Biochemist: Here are the two sequences.

Target, a NifB/NifX family molybdenum-iron cluster-binding protein from Methanofollis (possibly one domain of it): MSLIVCITADGPDSGAQVQPRFGRAPYFVFADTEKGTFEAVKNPFADAQGGVGPRAVQTVLDHGATALVTGQVGGNAASAIQASGIRACAFKGQGTVSAALAAFLAGELPSLL

Starting minibinder, 87 residues: DLEAFKRAVENMSPEEKERAMELMMRILRRLRRRLERRGRRDAVREVDEALRIMERLQDRVRNREGAKRALYAIYFVFLIELRKILR

This is the structural model for those sequences.
């Protein structure tokens, strides 16, 4: 079974900075950790008036991710993540998508929830 | 393919893990020199980021502190960089 990890980011590539705010991140980067590939999806709800957290969780699920790397989530997003079974991990500080993915694979990121 | 690498790592000794890591870093350093000579500044910056990530993890491989997972992460970063550079 392939493990797909979603990383919230300011841009579409592996050199982009991690965006710590989950629901309004401009991009969701989906890394396939079996193939060693990734795909970026622009967040369609980044500028929405409300409900961004649960909508972002649905986007993550729709792309097959079972793990999420981000800095923080709001309460409604947290509830949706817990209901979905997504493993959410915290990336603190500044760093690239590549650095966050490496830290996730190396087992260095704490649980976010 | 990362999954095939994960299976190979299960059978590696600690010394083999270190050698695999050192080989990947050596390949990237050699590639960095070639890119620098050709004026590929954006590619050099990308390789430097990959090397920085690997250098942060190398002590875990050498000290046998979650060496398997550290090596997985190192290999993933290595693959991403090779694919970006080789087009």

Where do they meet?

Structural biologist: Binder helices 3 and 4 lie against the target helix carrying S98 to A106, reaching T96 and E108 on either side. Binder helices 1 and 4 touch the target's T33 to G36 turn. All structures and effects here come from computation, not experiment. Each variant is compared with the reference, the best design so far.

Biochemist: What do E3G, E49R and R56Y do to the binder?

Structural biologist: They are predicted to be severely damaging. No reliable complex emerges, so explanations are inferences from the reference. There, E49 hydrogen-bonds to target T96 and R56 forms a salt bridge with target E108. Arginine reverses the charge at 49, and tyrosine removes it at 56.

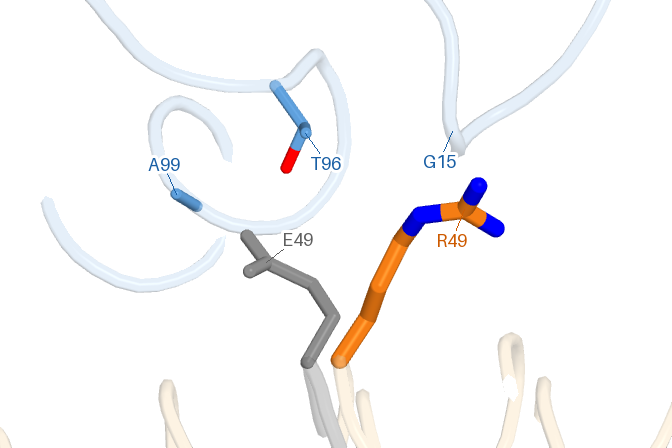
E49R near target T96 and A99, with the old side chain gray, the new one orange and target residues blue. Each close-up shows one of several predicted models, with close polar atoms joined by dashes; some don't hold up in repeat predictions, and the text doesn't count them.

Biochemist: And A70Q, A73Y and F76L?

Structural biologist: The calculation strongly disfavors them and finds no dependable placement. A73 sits against target A102 and A106, where a ring may not fit. Leucine may cover target G36, L101 and L105 less fully than F76 does.

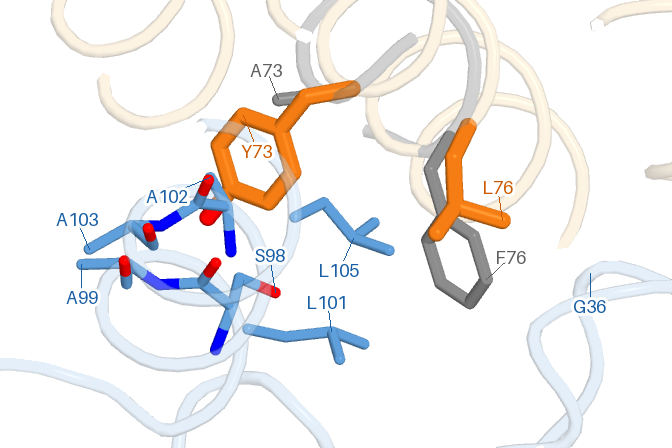
F76L and A73Y overlaid on the reference pose, near target L101, A102 and L105.

Biochemist: What about E3Y, R60M, R69I and F76L?

Structural biologist: That variant is predicted to bind far worse, with its position unresolved. R60 hydrogen-bonds to the backbone of target A106, and R69 to that of F104 and L105. Carbonyls at a helix end welcome donors, which methionine and isoleucine side chains lack.

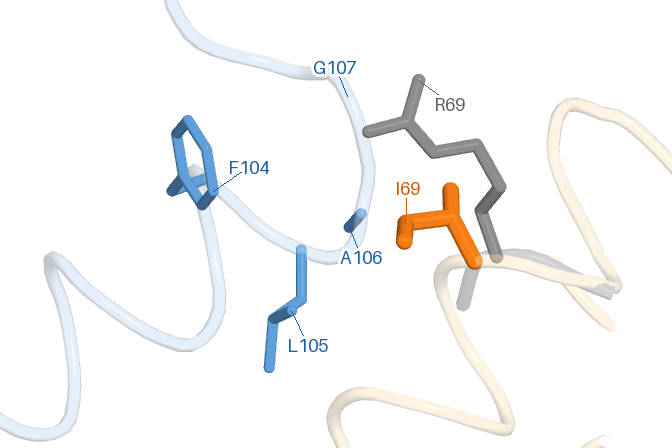
R69I overlaid on the reference pose, near target F104, L105 and A106.

Biochemist: Take A73L, V77Y, R83I and K84R.

Structural biologist: Heavy damage is predicted, and the docking is uncertain. Larger residues at 73 and 77 could crowd the target helix around A102. Isoleucine also cannot reproduce R83's hydrogen bonds to the backbone of target K35 and G36.

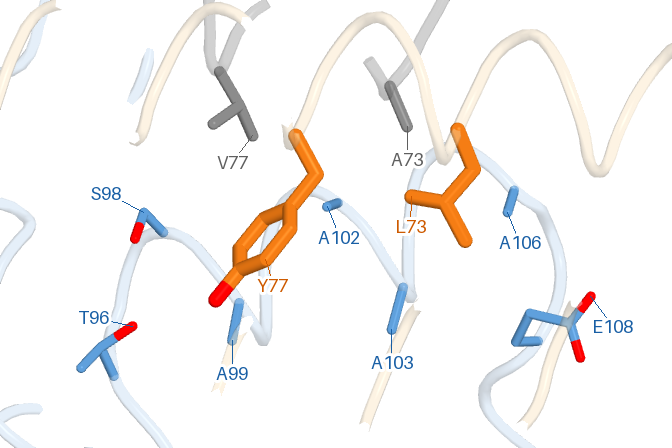
A73L and V77Y near target S98, A102 and A106.

Biochemist: How do R56K, A73I and F76P fare?

Structural biologist: They are strongly disfavored by the calculation, leaving no trustworthy complex. Lysine keeps the charge facing target E108, but isoleucine adds bulk at 73, while proline removes the ring at 76 and may distort binder helix 4.

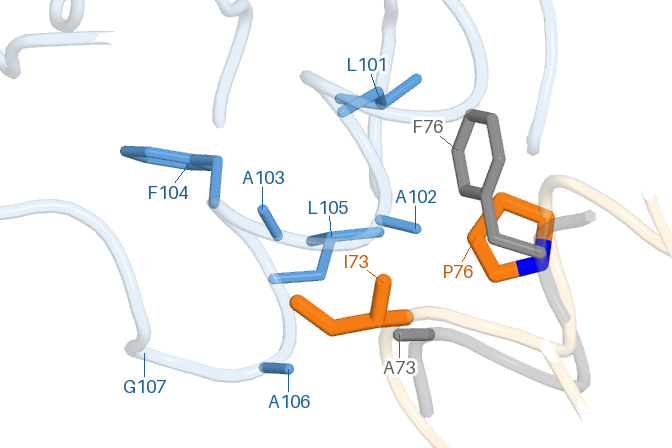
F76P and A73I overlaid on the reference pose, near target L101, A102 and L105.

Biochemist: What happens with L2K, E3S and I80M?

Structural biologist: They are predicted to be tolerated, with essentially no change, so the reference stays. K2 hydrogen-bonds to the target's T33 backbone, while the backbone bonds to E34 disappear. S3 removes a negative charge near E34, and binder K6 gains a salt bridge there. M80 reaches target L101, whereas I80 only brushed the surface. Gains and losses may cancel.

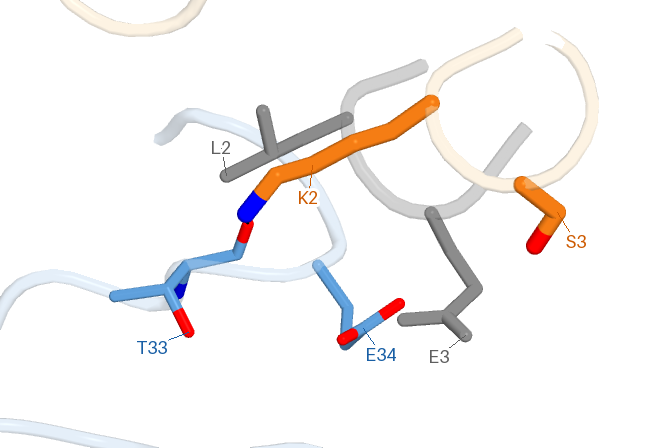
L2K and E3S beside target T33 and E34.

Biochemist: And L2I, E3L and V77I?

Structural biologist: This variant is predicted to bind far better and becomes the reference. I2 and L3 rest against target E34, without the former backbone bonds or E3's like charge. I77 settles against target S98 and A102, which valine only grazed, and binder I80 now contacts G36. Relieved repulsion may help, but the previous variant also removed that charge without gain, so nonpolar contact may matter too. No single substitution can be credited.

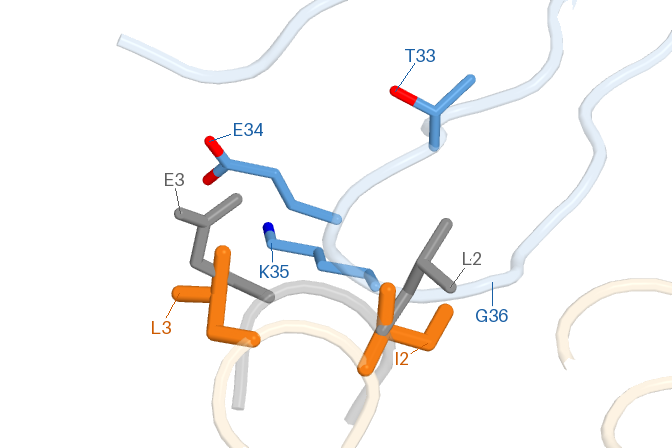
L2I and E3L beside target T33, E34 and K35.

Biochemist: From there, what do L3R, R56Y, I77V and L79M do?

Structural biologist: The calculation strongly disfavors them. R3 gains a salt bridge with target E34, but Y56 exchanges one with E108 for a hydrogen bond. V77 makes only slight contact, and position 79 still has no steady partner. Binder R60 loses target A106, and R69 its bond to F104, suggesting a looser grip on the helix end.

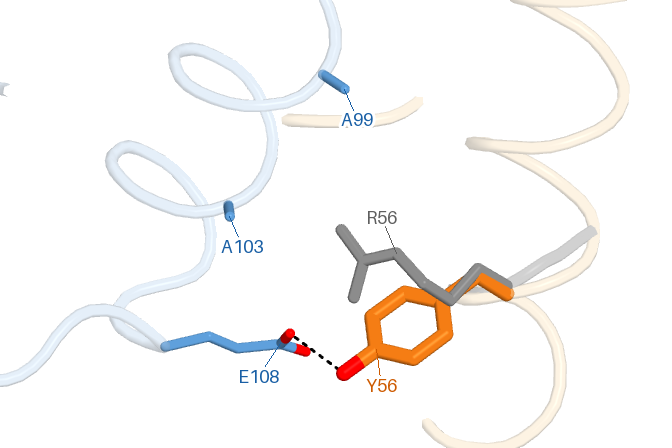
R56Y near target A99, A103 and E108.

Biochemist: What about R60L, R69I and A73S?

Structural biologist: They are predicted to be very damaging, with no settled binding mode. Both arginines that bond to the target's helix end are gone, and serine puts a polar hydroxyl where A73 meets target A102, L105 and A106.

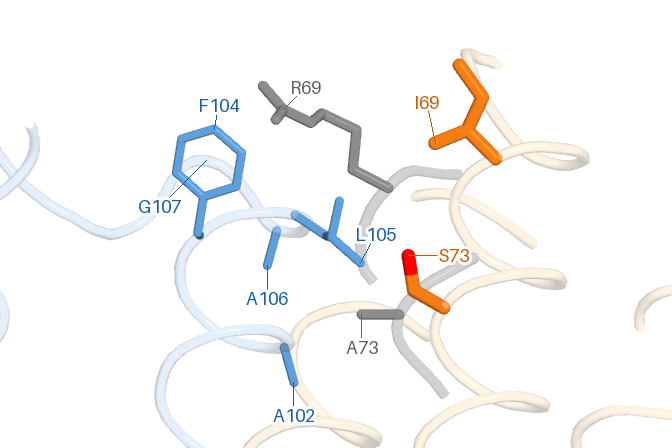
A73S and R69I near target A102, L105 and A106.

Biochemist: And R60H, R69L, F76Y and K84M?

Structural biologist: Far worse binding is predicted, without a credible arrangement. Histidine is shorter than R60 and usually neutral, while leucine and methionine cannot supply the hydrogen bonds of R69 and K84, the latter to target S14. Tyrosine's hydroxyl may also suit F76's largely nonpolar surroundings poorly.

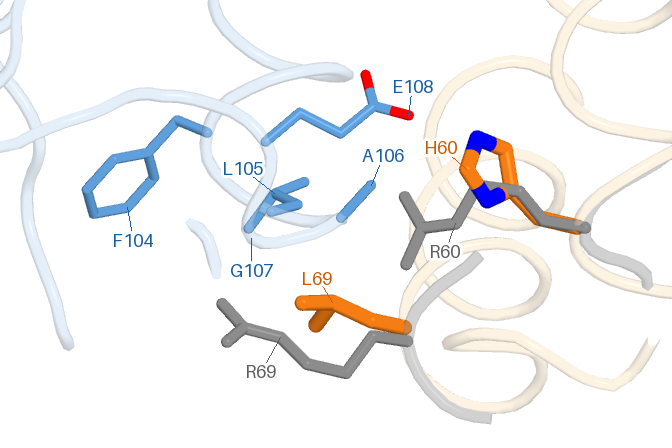
R69L and R60H overlaid on the reference pose, near target L105, A106 and E108.

Biochemist: How about E49F, I53V, L57Q and R69Y?

Structural biologist: These are heavily disfavored, and the calculation cannot place the binder reliably. Phenylalanine cannot hydrogen-bond to target T96, valine offers S98 and A99 less surface, and tyrosine is unlikely to match R69's backbone bonds. L57 had only marginal contact.

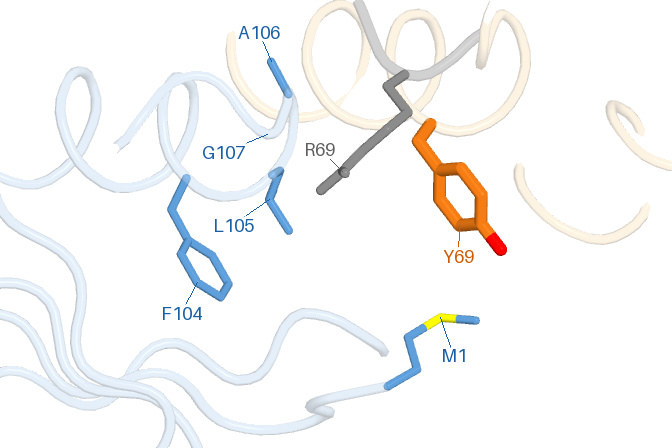
R69Y near target F104, L105 and A106.

Biochemist: What comes of E49M, I53V, R83E and K84R?

Structural biologist: Severe damage is predicted, with the geometry left in doubt. Methionine gives up the polar group facing target T96, and position 53 shrinks. Glutamate cannot donate R83's hydrogen bonds to the target's K35 and G36 backbone.

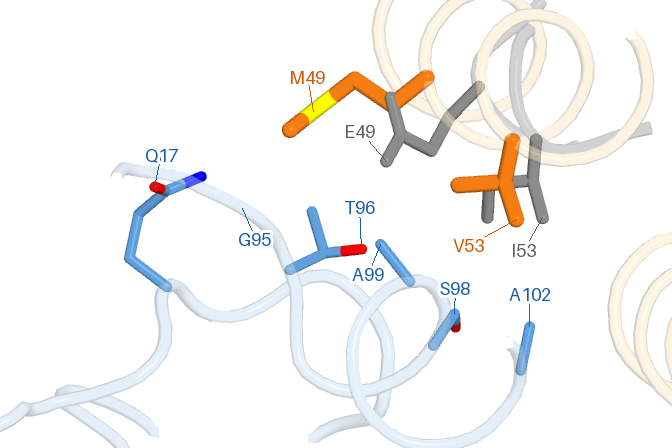
I53V and E49M near target T96, S98 and A99.

Biochemist: Consider R69M, F76Q and I77N.

Structural biologist: The variant is predicted to bind much worse and has no well-defined complex. It plausibly mismatches the chemistry, offering a nonpolar chain to the target's backbone carbonyls and polar amides to F38, L101, A102 and L105.

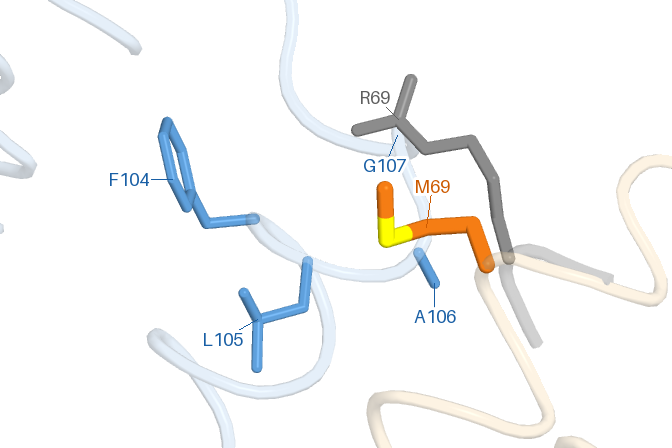
R69M overlaid on the reference pose, near target F104, L105 and A106.

Biochemist: And E49V, I53F, A73S and F76L?

Structural biologist: The calculation disfavors them strongly, again without a convincing placement. Valine cannot keep the bond to target T96, and phenylalanine may crowd S98 and A99. The substitutions at 73 and 76 could weaken the nonpolar contact around target L105.

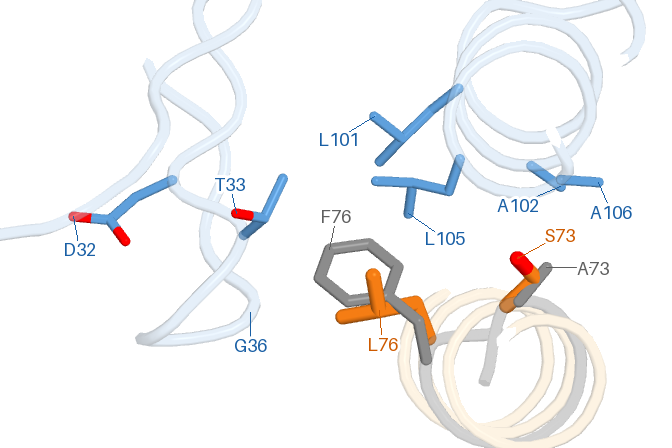
F76L and A73S near target G36, L101, A102 and L105.

Biochemist: What do L3K, R60K and A70S give?

Structural biologist: They are predicted to be highly damaging. K3 gains a salt bridge with target E34, and K60 keeps the one with E108 but loses A106, backbone bond included. S70, like alanine, scarcely reaches A106. Binder F76 and I80 lose target F38 and G36 respectively, and binder E46 approaches the like-charged target D13. Charge alone may not replace R60.

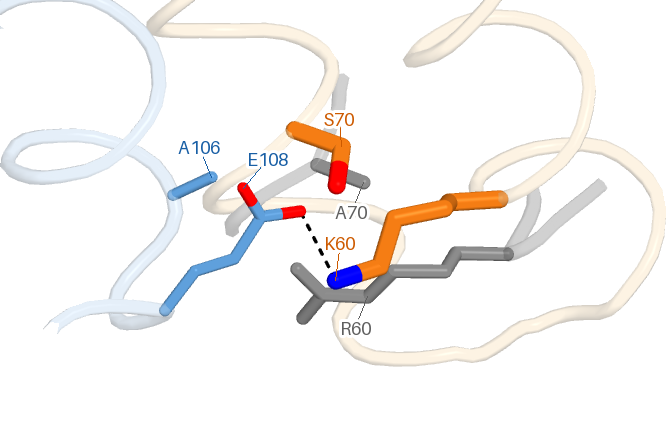
R60K and A70S near target A106 and E108.

Biochemist: What about N11G, L23E, Q58A and I77V?

Structural biologist: The set is predicted to be advantageous and becomes the reference. Binder positions 11, 23 and 58 have no steady target contact before or after, and V77 only skims target A102, losing isoleucine's closer fit. The contacts do not explain the gain, though isoleucine at 77 appears dispensable here.

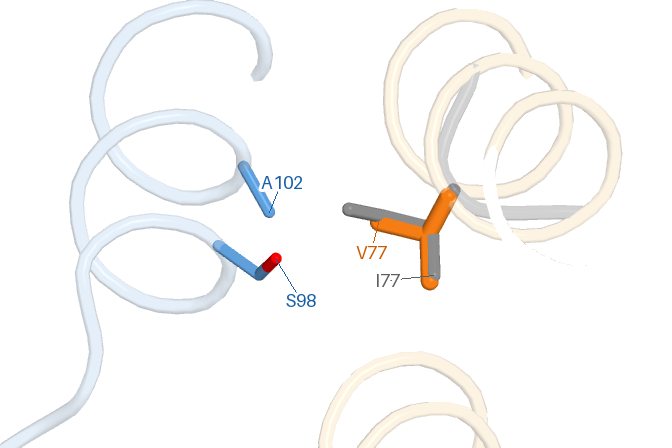
I77V near target S98 and A102.

Biochemist: And E49R, R56K and L57K?

Structural biologist: Much worse binding is predicted, with no reliable orientation. The charge facing target T96 reverses, lysine may reach E108 less well than arginine, and L57K adds a charge at the interface's edge.

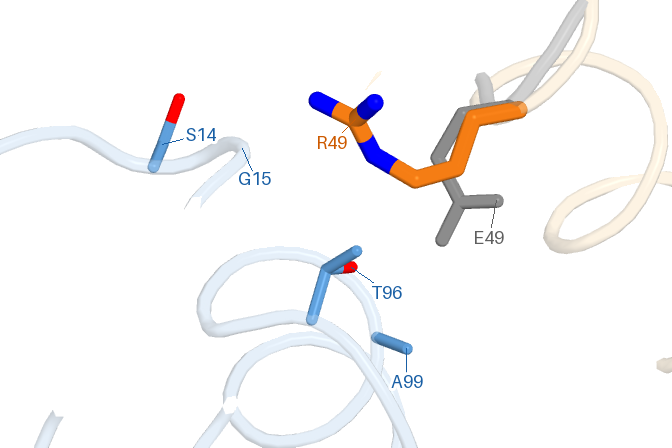
E49R overlaid on the reference pose, near target S14, T96 and A99.

Biochemist: Which design is best overall?

Structural biologist: The one carrying L2I, E3L, N11G, L23E and Q58A, with V77 restored. It is predicted to bind far better than the start, through a confidently modelled interface.

Final sequence: DILAFKRAVEGMSPEEKERAMEEMMRILRRLRRRLERRGRRDAVREVDEALRIMERLADRVRNREGAKRALYAIYFVFLIELRKILR

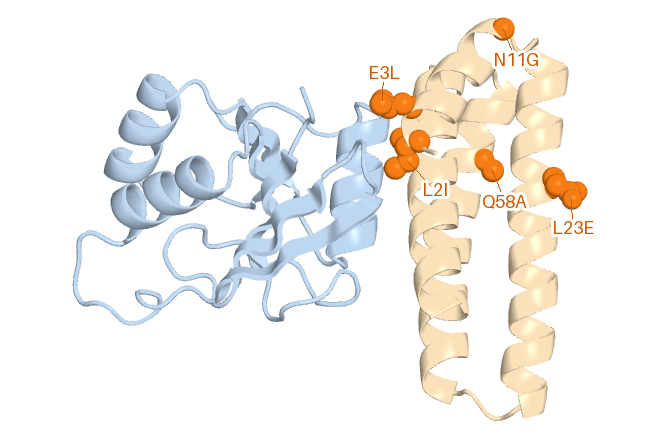
The final complex, with the target pale blue, the binder pale orange and side chains differing from the start as orange spheres.

Biochemist: So what does this target want?

Structural biologist: The predictions favor a close nonpolar fit flanked by polar contacts, though substitutions came in groups, so individual roles are inferred. Against the target helix, that means small A73, aromatic F76 and aliphatic I53, with I80 beside target G36 and F38. Binder R60 and R69 bond to the backbone at the helix end, while R56 and R60 pair with target E108. Binder E49, R83 and K84 hydrogen-bond to target T96, the K35 and G36 backbone, and S14, respectively. Aliphatic residues at 2 and 3 are favored beside target E34, and 77 accepts valine or isoleucine.

The predictions argue against bulk or polarity at 73, replacing F76 or E49, and exchanging the interface arginines, even for lysine at 56 or 60. A new salt bridge to target E34 does not appear to compensate for a weaker hold on the helix end.